# Mutating a minibinder against a Bacteroidales XRE family regulator

Target, an XRE family transcriptional regulator from Bacteroidales (possibly a single domain of it): MAEKKHQLTALGIAYEAVIKLGYTHSKLARLDSSINYPTLRNIRDGKKMKKATERFYLKLFFDLINKEYERRMTCGGDGAVSLLIVMKNILEAELK

Starting binder, a 94-residue minibinder: SMMEAFLEYLFENFGLSPETQREIAALAEELVRTMREKGMTQEQIDFAFRLKGAHIHSQRQKIKAEGLSPEAAREKGAAVIKATLRSLRQVLRQ

Computed backbone of the complex, before any changes:
């Protein structure tokens, strides 16, 4: 347990999911002028940040994941829909 | 697998009775079977358990901050683990 195993944050894992959905830092920055490239780098790198900042990006990533779930359900769903359902369930609980 | 790493983390950190460990293992195994039936790949299942583990770790930190007796903290931890796994089982079955 001496390496990145202690980097098990919901924010970091949600970031990985958003990247896998095809969002680059550039695409994310275009979504809202308050989105900050140095902060996205810090999230990628697992660095600590203020709780308010963590909650803002966690909510942002949750909303993107939920939007993708809604899109796939409209298009008839596929095998990846179950992962989105799981992620949605967990991130909702984390945001409370 | 990340399910196995997840269970190892829980069993090492929450002071669970053997009976509770068996119950949690059974829930996790049922979740994996359901995830496979729904078409999830092993990579996707592993990702799900990484995220669930991170959530439970966050919950453990919150419980530790409550200042409960050791016994109460253990009981609350066990309850939180079971509740969140049952919630996930329910949404996957819908």
């Amino acid at each position: 347990m001496a390496e990145k195993k202690h980097q098990l944050t919901a924010l970091g894992i949600a970031y990985e999911a958003v990247i896998k959905l095809g969002y680059t830092h550039s695409k994310l920055a275009r979504l809202d002028s308050s989105i900050n490239y140095p902060t996205l780098r810090n999230i990628r790198d697992g660095k600590k940040m203020k709780k308010a900042t963590e909650r803002f990006y966690l909510k942002l990533f949750f909303d993107l994941i939920n939007k993708e779930y809604e899109r796939r359900m409209t298009c008839g769903g596929d095998g990846a829909v179950s992962l989105l359902i799981v992620m949605k369930n967990i991130l909702e609980a984390e945001l409370k | 697998s990340m399910m196995e790493a997840f269970l190892e983390y829980l069993f090492e950190n929450f002071g669970l009775s053997p009976e509770t460990q068996r119950e949690i293992a059974a829930l996790a195994e049922e979740l994996v079977r359901t995830m496979r039936e729904k078409g999830m790949t092993q990579e996707q299942i592993d990702f799900a358990f990484r995220l669930k583990g991170a959530h439970i770790h966050s919950q453990r930190q919150k419980i530790k901050a409550e200042g409960l007796s050791p016994e109460a903290a253990r009981e609350k931890g066990a309850a939180v683990i079971k509740a969140t796994l049952r919630s996930l089982r329910q949404v996957l079955r819908q």

The site was mostly helical. In the starting model, binder helix 3 laid Phe47 and Leu51 against a hydrophobic patch formed by the target's Ala10, Ile13, Ala17, Met87 and Ile90, with target Glu16, Lys20 and Glu94 supplying charges around it. Binder helix 4 met target Ile85, Val86 and Asn89, while Met40, in a binder loop, rested on target Ser82 and Leu83.

All structures and changes in binding described here were computed, not measured.

## F47M and L51F

F47M with L51F greatly weakened predicted binding relative to the starting design. On binder helix 3, Phe47 had covered target Ile13, Glu16, Ala17 and Met87, whereas Met47 lay against Leu83 and Met87. Phe51 gave up Leu51's contact with target Ala10 and reached Ala14 and Leu91. Both positions stayed hydrophobic, which suggested that shape mattered here as well as chemistry.

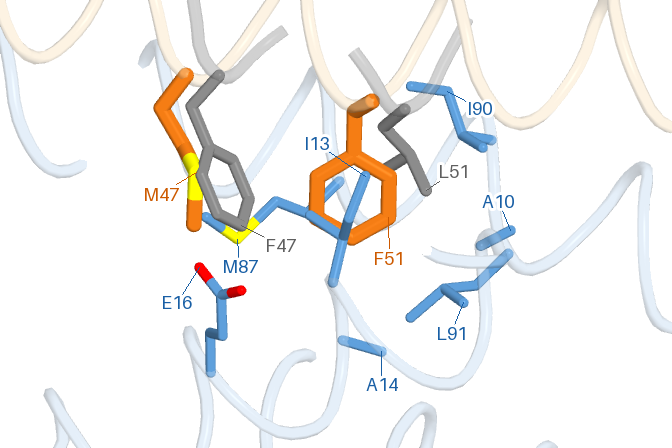
L51F and F47M near target Ala10, Ile13, Met87 and Ile90, with old side chains gray, new ones orange and target residues blue. These views use one predicted model apiece and draw its polar contacts as dashes; the text follows the consensus of the predictions, so the two can differ.

## R50K and A54V

The predicted verdict on R50K with A54V was a severely impaired binder. Binder Arg50 had formed a salt bridge with target Glu16, and Ala54 had fitted against target Thr9 and Ala10. The mutant could not be placed reliably on the target. Lysine's shorter reach or valine's branched bulk might have been responsible.

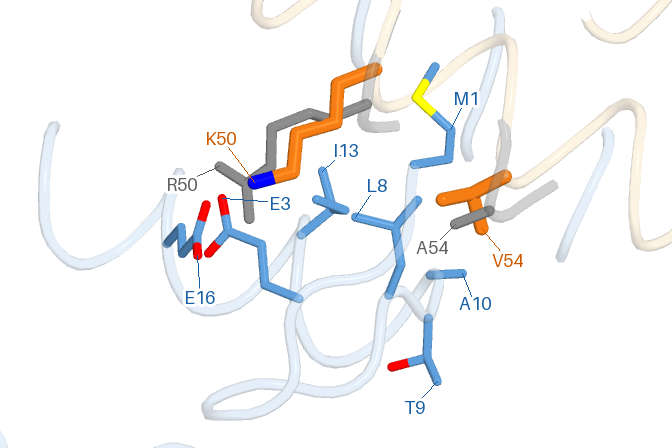
A54V and R50K near target Thr9, Ala10, Ile13 and Glu16.

## R50Q and L92Y

The mutant carrying R50Q and L92Y was judged far worse in predicted binding than the best design so far. It too lacked a trustworthy bound model. Glutamine removed the charge that had paired with target Glu16, and tyrosine put a large ring where Leu92, on binder helix 4, had touched target Val86. Either could have contributed.

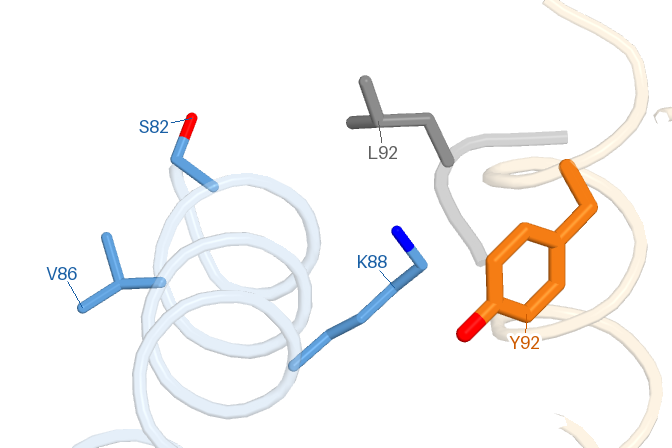
L92Y near target Ser82, Val86 and Lys88.

## S87N and L88N

With S87N and L88N applied, binding was expected to strengthen. On binder helix 4, Leu88 had leaned on target Val86 and Asn89, while Asn88 hydrogen-bonded to Asn89. Position 87 lost its own hydrogen bond to that residue and only grazed it. Binder Met35 gained contact with target Val86, and Leu92 with Ser82. An amide, able to donate and accept hydrogen bonds, plausibly suited Asn89 better than leucine did. Both mutations were carried forward.

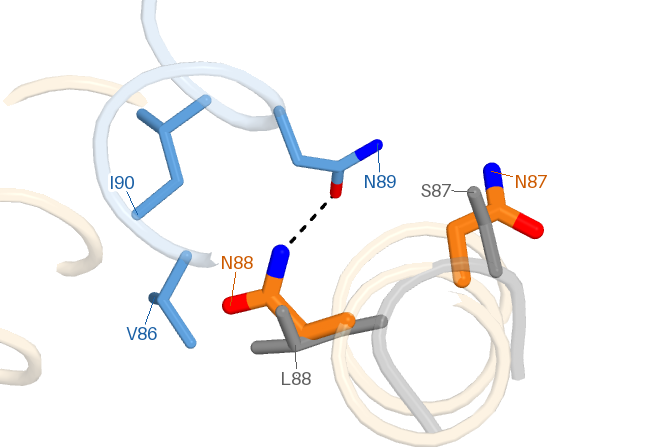
L88N and S87N near target Val86, Asn89 and Ile90.

## H55K and L92V

Against the new best design, H55K with L92V came out far worse in the prediction. Binder His55 had rested on target Ile90, Ala93 and Glu94 and hydrogen-bonded to the glutamate, while Leu92 had covered target Ser82 and Val86. No dependable complex emerged for the mutant. Lysine may have been a poor substitute for the flat ring, or valine too short.

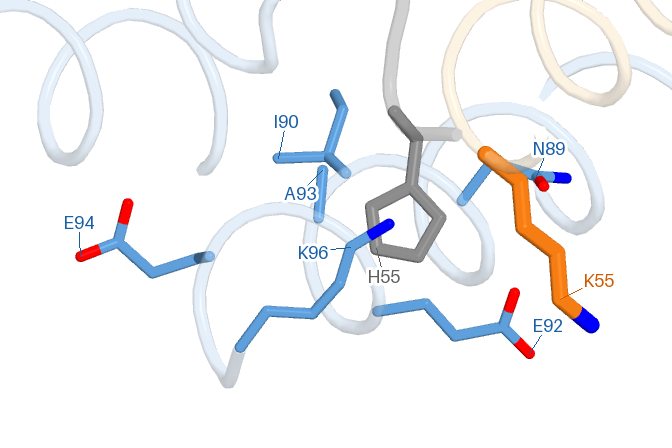
H55K near target Ile90, Ala93 and Glu94.

## K52L and S58R

The K52L and S58R mutant outperformed the best design so far in predicted binding. On binder helix 3, Lys52 had by now only brushed target Ile90, and Leu52 settled against it. Ser58 had scarcely reached target Glu94, whereas Arg58 formed salt bridges with target Glu54 and Glu94. Each new side chain matched its surroundings, hydrophobic in one case and acidic in the other, though their contributions were not separated. Both were kept.

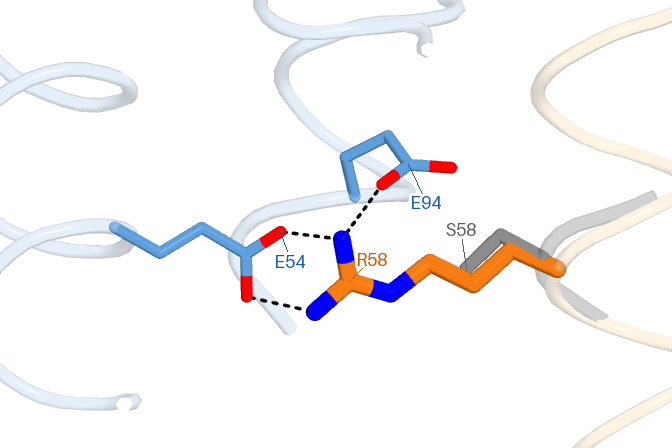
S58R near target Glu54 and Glu94.

## N88R

N88R weakened predicted binding. Like Asn88, binder Arg88 hydrogen-bonded to target Asn89, and it added packing against Asn89 and Ile90. The contacts therefore did not explain the decline, although a long, charged side chain may have been costlier to hold in place than a compact amide. Asn88 stayed.

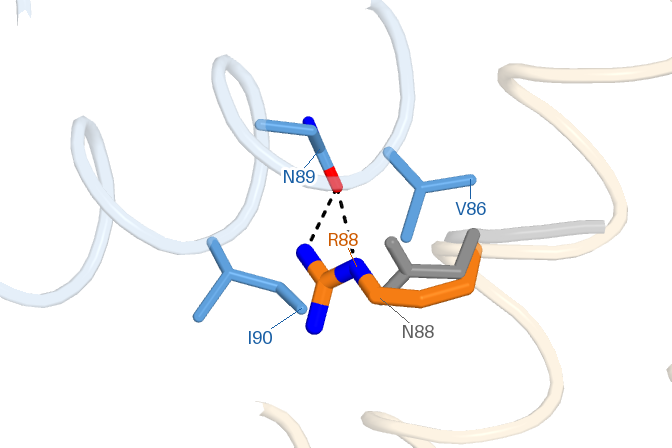
N88R near target Val86, Asn89 and Ile90.

## A54E and R58Q

For A54E with R58Q, the computed verdict was a much poorer binder. Binder Glu54 left the spot that alanine had occupied on target Thr9 and Ala10 and lay against Leu8 and Ile13. Gln58 exchanged arginine's salt bridges for a hydrogen bond to the target's Leu8 backbone and packing on Glu94. Binder Leu51 also lost target Ala10, suggesting that this end of helix 3 no longer sat as closely.

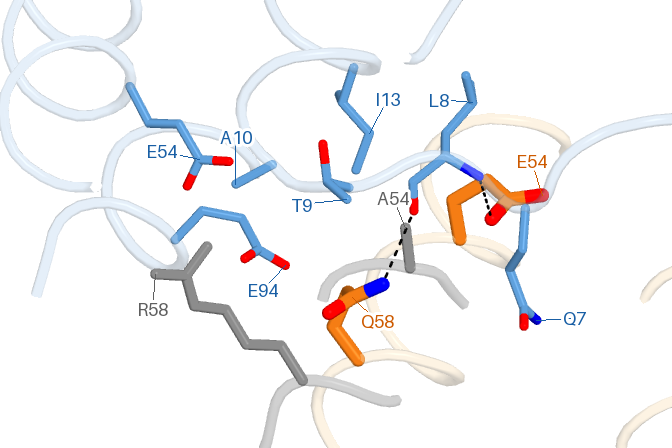
A54E and R58Q near target Leu8, Thr9, Ala10, Ile13, Glu54 and Glu94.

## Q44D

The Q44D mutant was judged better in predicted binding than the best design so far. Near the start of binder helix 3, Asp44 lay against target Leu83 just as glutamine had. The visible difference was next door, where binder Glu43 regained the salt bridge with target Lys20 seen in the starting model. Extra negative charge near that lysine may have helped, but the contacts did not establish the cause. Asp44 was carried forward.

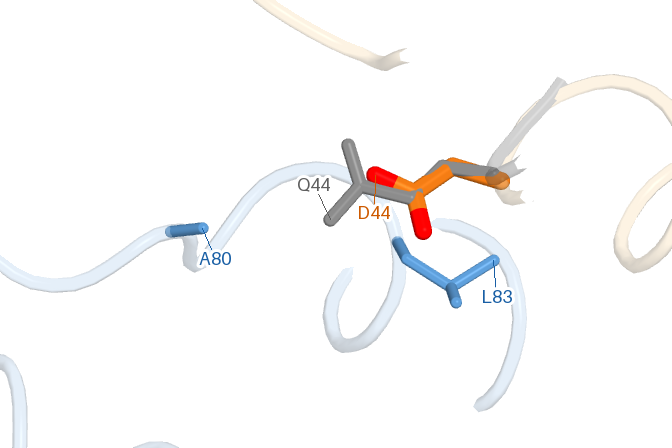
Q44D near target Ala80 and Leu83.

## M40E and A54E

With M40E and A54E, binding was expected to weaken. In the binder loop, Met40 had rested on target Ser82 and Leu83; Glu40 hydrogen-bonded to their backbone and touched Ala80 and Ser82. Binder Glu54 again lay on target Leu8 and Ile13 instead of Thr9 and Ala10, and binder Phe47 and Arg50 both lost Ile13. A54E had now appeared in two poorer mutants, making it a suspect, although it was never tested alone.

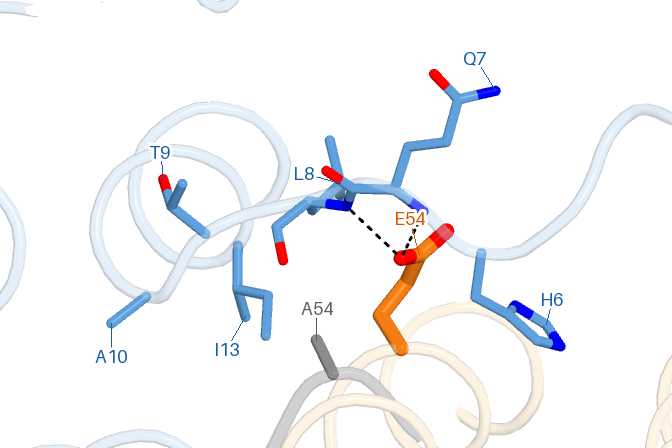
A54E near target Leu8, Thr9, Ala10 and Ile13.

## A48L and L51E

A48L with L51E was computed to be far worse than the best design so far. Binder Leu48 made firmer contact with target Leu83 and Val86 than alanine had. Glu51, however, kept only target Ile13, giving up leucine's contacts with Ala10, Met87 and Ile90. A carboxylate in the middle of a hydrophobic patch seemed the likelier problem, though the larger residue at 48 could also have interfered.

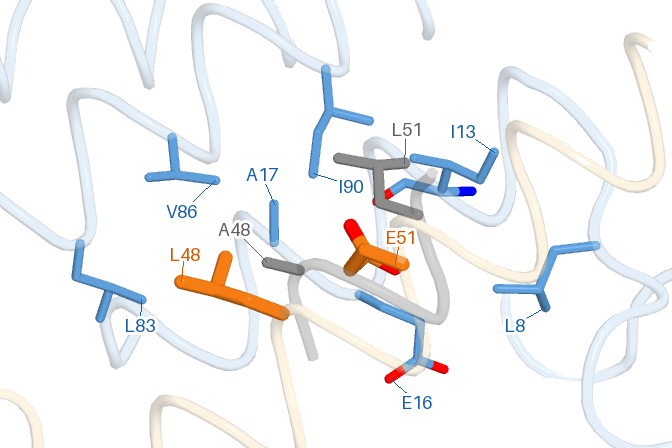
L51E and A48L near target Ile13, Leu83, Val86 and Ile90.

## F49L and K62Q

The F49L and K62Q mutant roughly matched the best design so far in predicted binding. Position 49 on binder helix 3 had no lasting contact with the target as either residue. Binder Lys62 had only skimmed target Lys96, and glutamine lost even that. Both positions appeared peripheral, and neither mutation was kept.

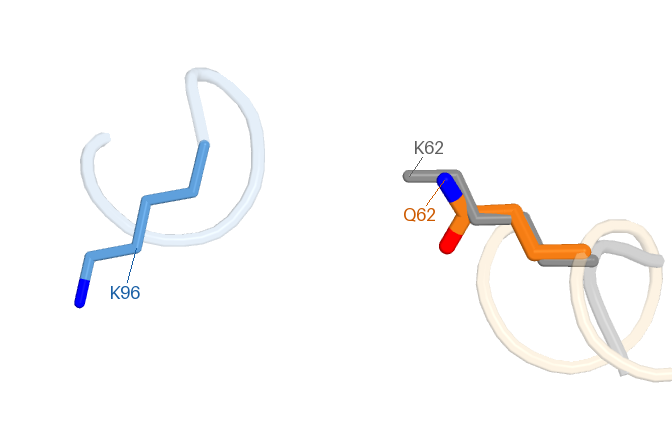
K62Q near target Lys96.

## N87S and N88L

N87S with N88L, a return to the starting residues, sharply weakened predicted binding. Both binder asparagines had been hydrogen-bonding to target Asn89 in the best design so far. Ser87 hardly reached it, and Leu88 offered only packing against Val86 and Asn89. Binder Met35 also lost target Val86. This reinforced the case for a polar partner facing Asn89.

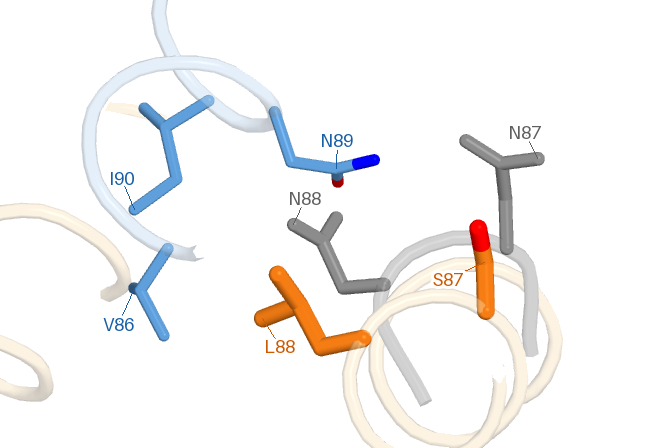
N88L and N87S near target Val86, Asn89 and Ile90.

## R58S and N87S

R58S with N87S was predicted to give an about equivalent binder. Binder Ser58 replaced the salt bridges to target Glu54 and Glu94 with a hydrogen bond to Glu94, and Ser87 preserved the hydrogen bond to target Asn89. Arginine's salt bridges thus looked dispensable, hinting that Leu52 had mattered more in their joint gain. The tolerance of Ser87 likewise pointed to N88L in the preceding loss. Arg58 and Asn87 remained in place.

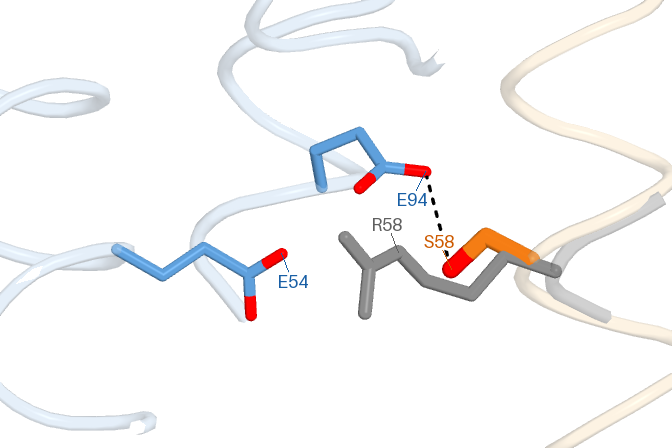
R58S near target Glu54 and Glu94.

## A5M and K38E

The A5M and K38E mutant was judged about equal to the best design so far in predicted binding. Position 5, on binder helix 1, made no persistent target contact before or after. Position 38, on helix 2, hydrogen-bonded to target Ser82 through its backbone, which probably explained why reversing the side chain's charge mattered so little. Neither mutation was adopted.

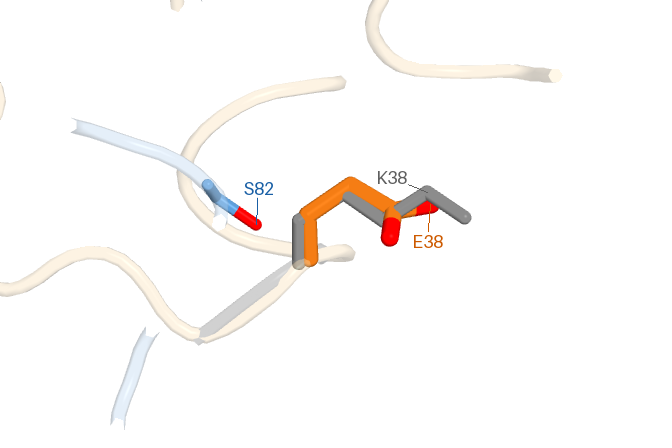
K38E near target Ser82.

## M2F and F47D

With M2F and F47D applied, binding was expected to weaken greatly. Binder position 2 had no stable target contact in either form. Asp47 formed a salt bridge with target Lys20 and still touched Leu83, but it abandoned the ring's contacts with Ile13, Glu16, Ala17 and Met87. The charge pair apparently could not make up for that lost coverage.

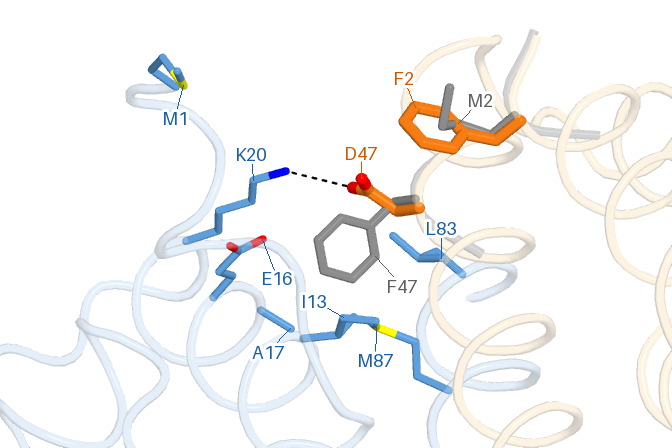
F47D and M2F, with target Ile13, Glu16, Ala17, Lys20, Leu83 and Met87.

## K38Y

K38Y came out about level with the best design so far in the prediction. Binder Tyr38 retained the backbone hydrogen bond to target Ser82, as glutamate had. Basic, acidic and aromatic residues all served here, consistent with a main-chain contact. Lys38 was retained.

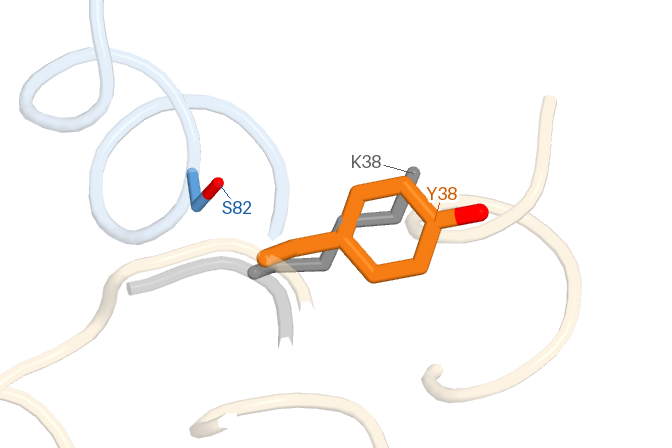
K38Y near target Ser82.

## F49Y and L92H

The F49Y and L92H mutant fell far short of the best design so far in predicted binding. Binder position 49 still had no regular target contact. His92 hydrogen-bonded to target Ser82 and touched Ile85, but lost leucine's contact with Val86. Binder Met35 also lost Val86, and Leu51 lost target Met87. The new hydrogen bonds seemed a poor exchange for that hydrophobic packing.

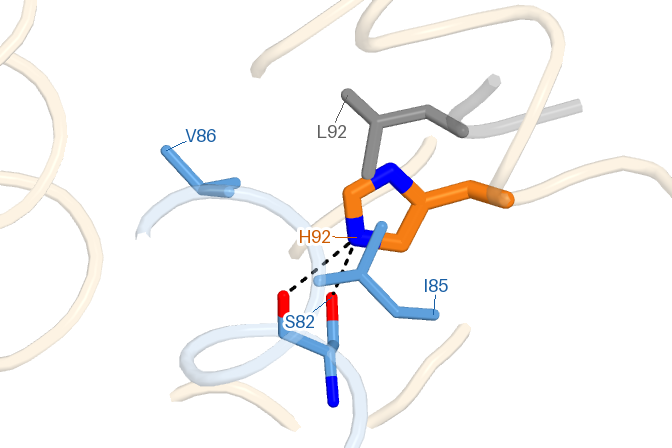
L92H near target Ser82, Ile85 and Val86.

## The best design overall

The best design carried Q44D, K52L, S58R, S87N and L88N. Its predicted binding was far better than that of the starting binder, and its interface was modelled with confidence.

Final sequence: SMMEAFLEYLFENFGLSPETQREIAALAEELVRTMREKGMTQEDIDFAFRLLGAHIHRQRQKIKAEGLSPEAAREKGAAVIKATLRNNRQVLRQ

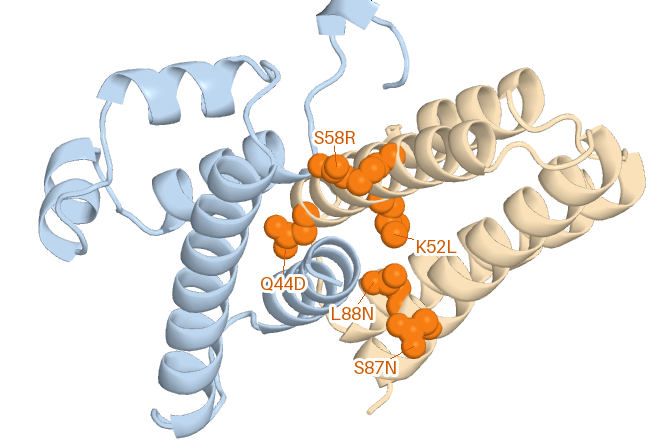
The whole final complex, with the target pale blue, the binder pale orange and side chains that differ from the start as orange spheres.

## What this target wants from a binder

The predictions favored a closely fitted hydrophobic center on binder helix 3: an aromatic Phe47 over target Ile13, Ala17 and Met87, Leu51 among Ala10, Ile13, Met87 and Ile90, Leu52 on Ile90, and a small Ala54 against Thr9 and Ala10. On helix 4, they favored Leu92 over target Val86 and a compact amide at 88 facing Asn89, where Asn88 did better than arginine and, in paired mutations, leucine.

Around that center, the favored design had binder Arg50 paired with target Glu16, His55 against Ile90 and Glu94, Met40 on Leu83, and acidic residues at 43 and 44 near Lys20. Positions 58 and 87 accepted serine when hydrogen bonds to target Glu94 and Asn89 survived, and the substitutions tried at 5, 38 and 62, along with F49L, made little difference.

The predictions argued against acidic residues at binder positions 47, 51 and 54, added bulk at 54, and replacing Arg50, His55 or Leu92, although all of these warnings came from paired mutations. New salt bridges and hydrogen bonds did not rescue the mutants that gave up hydrophobic coverage at the center of the site.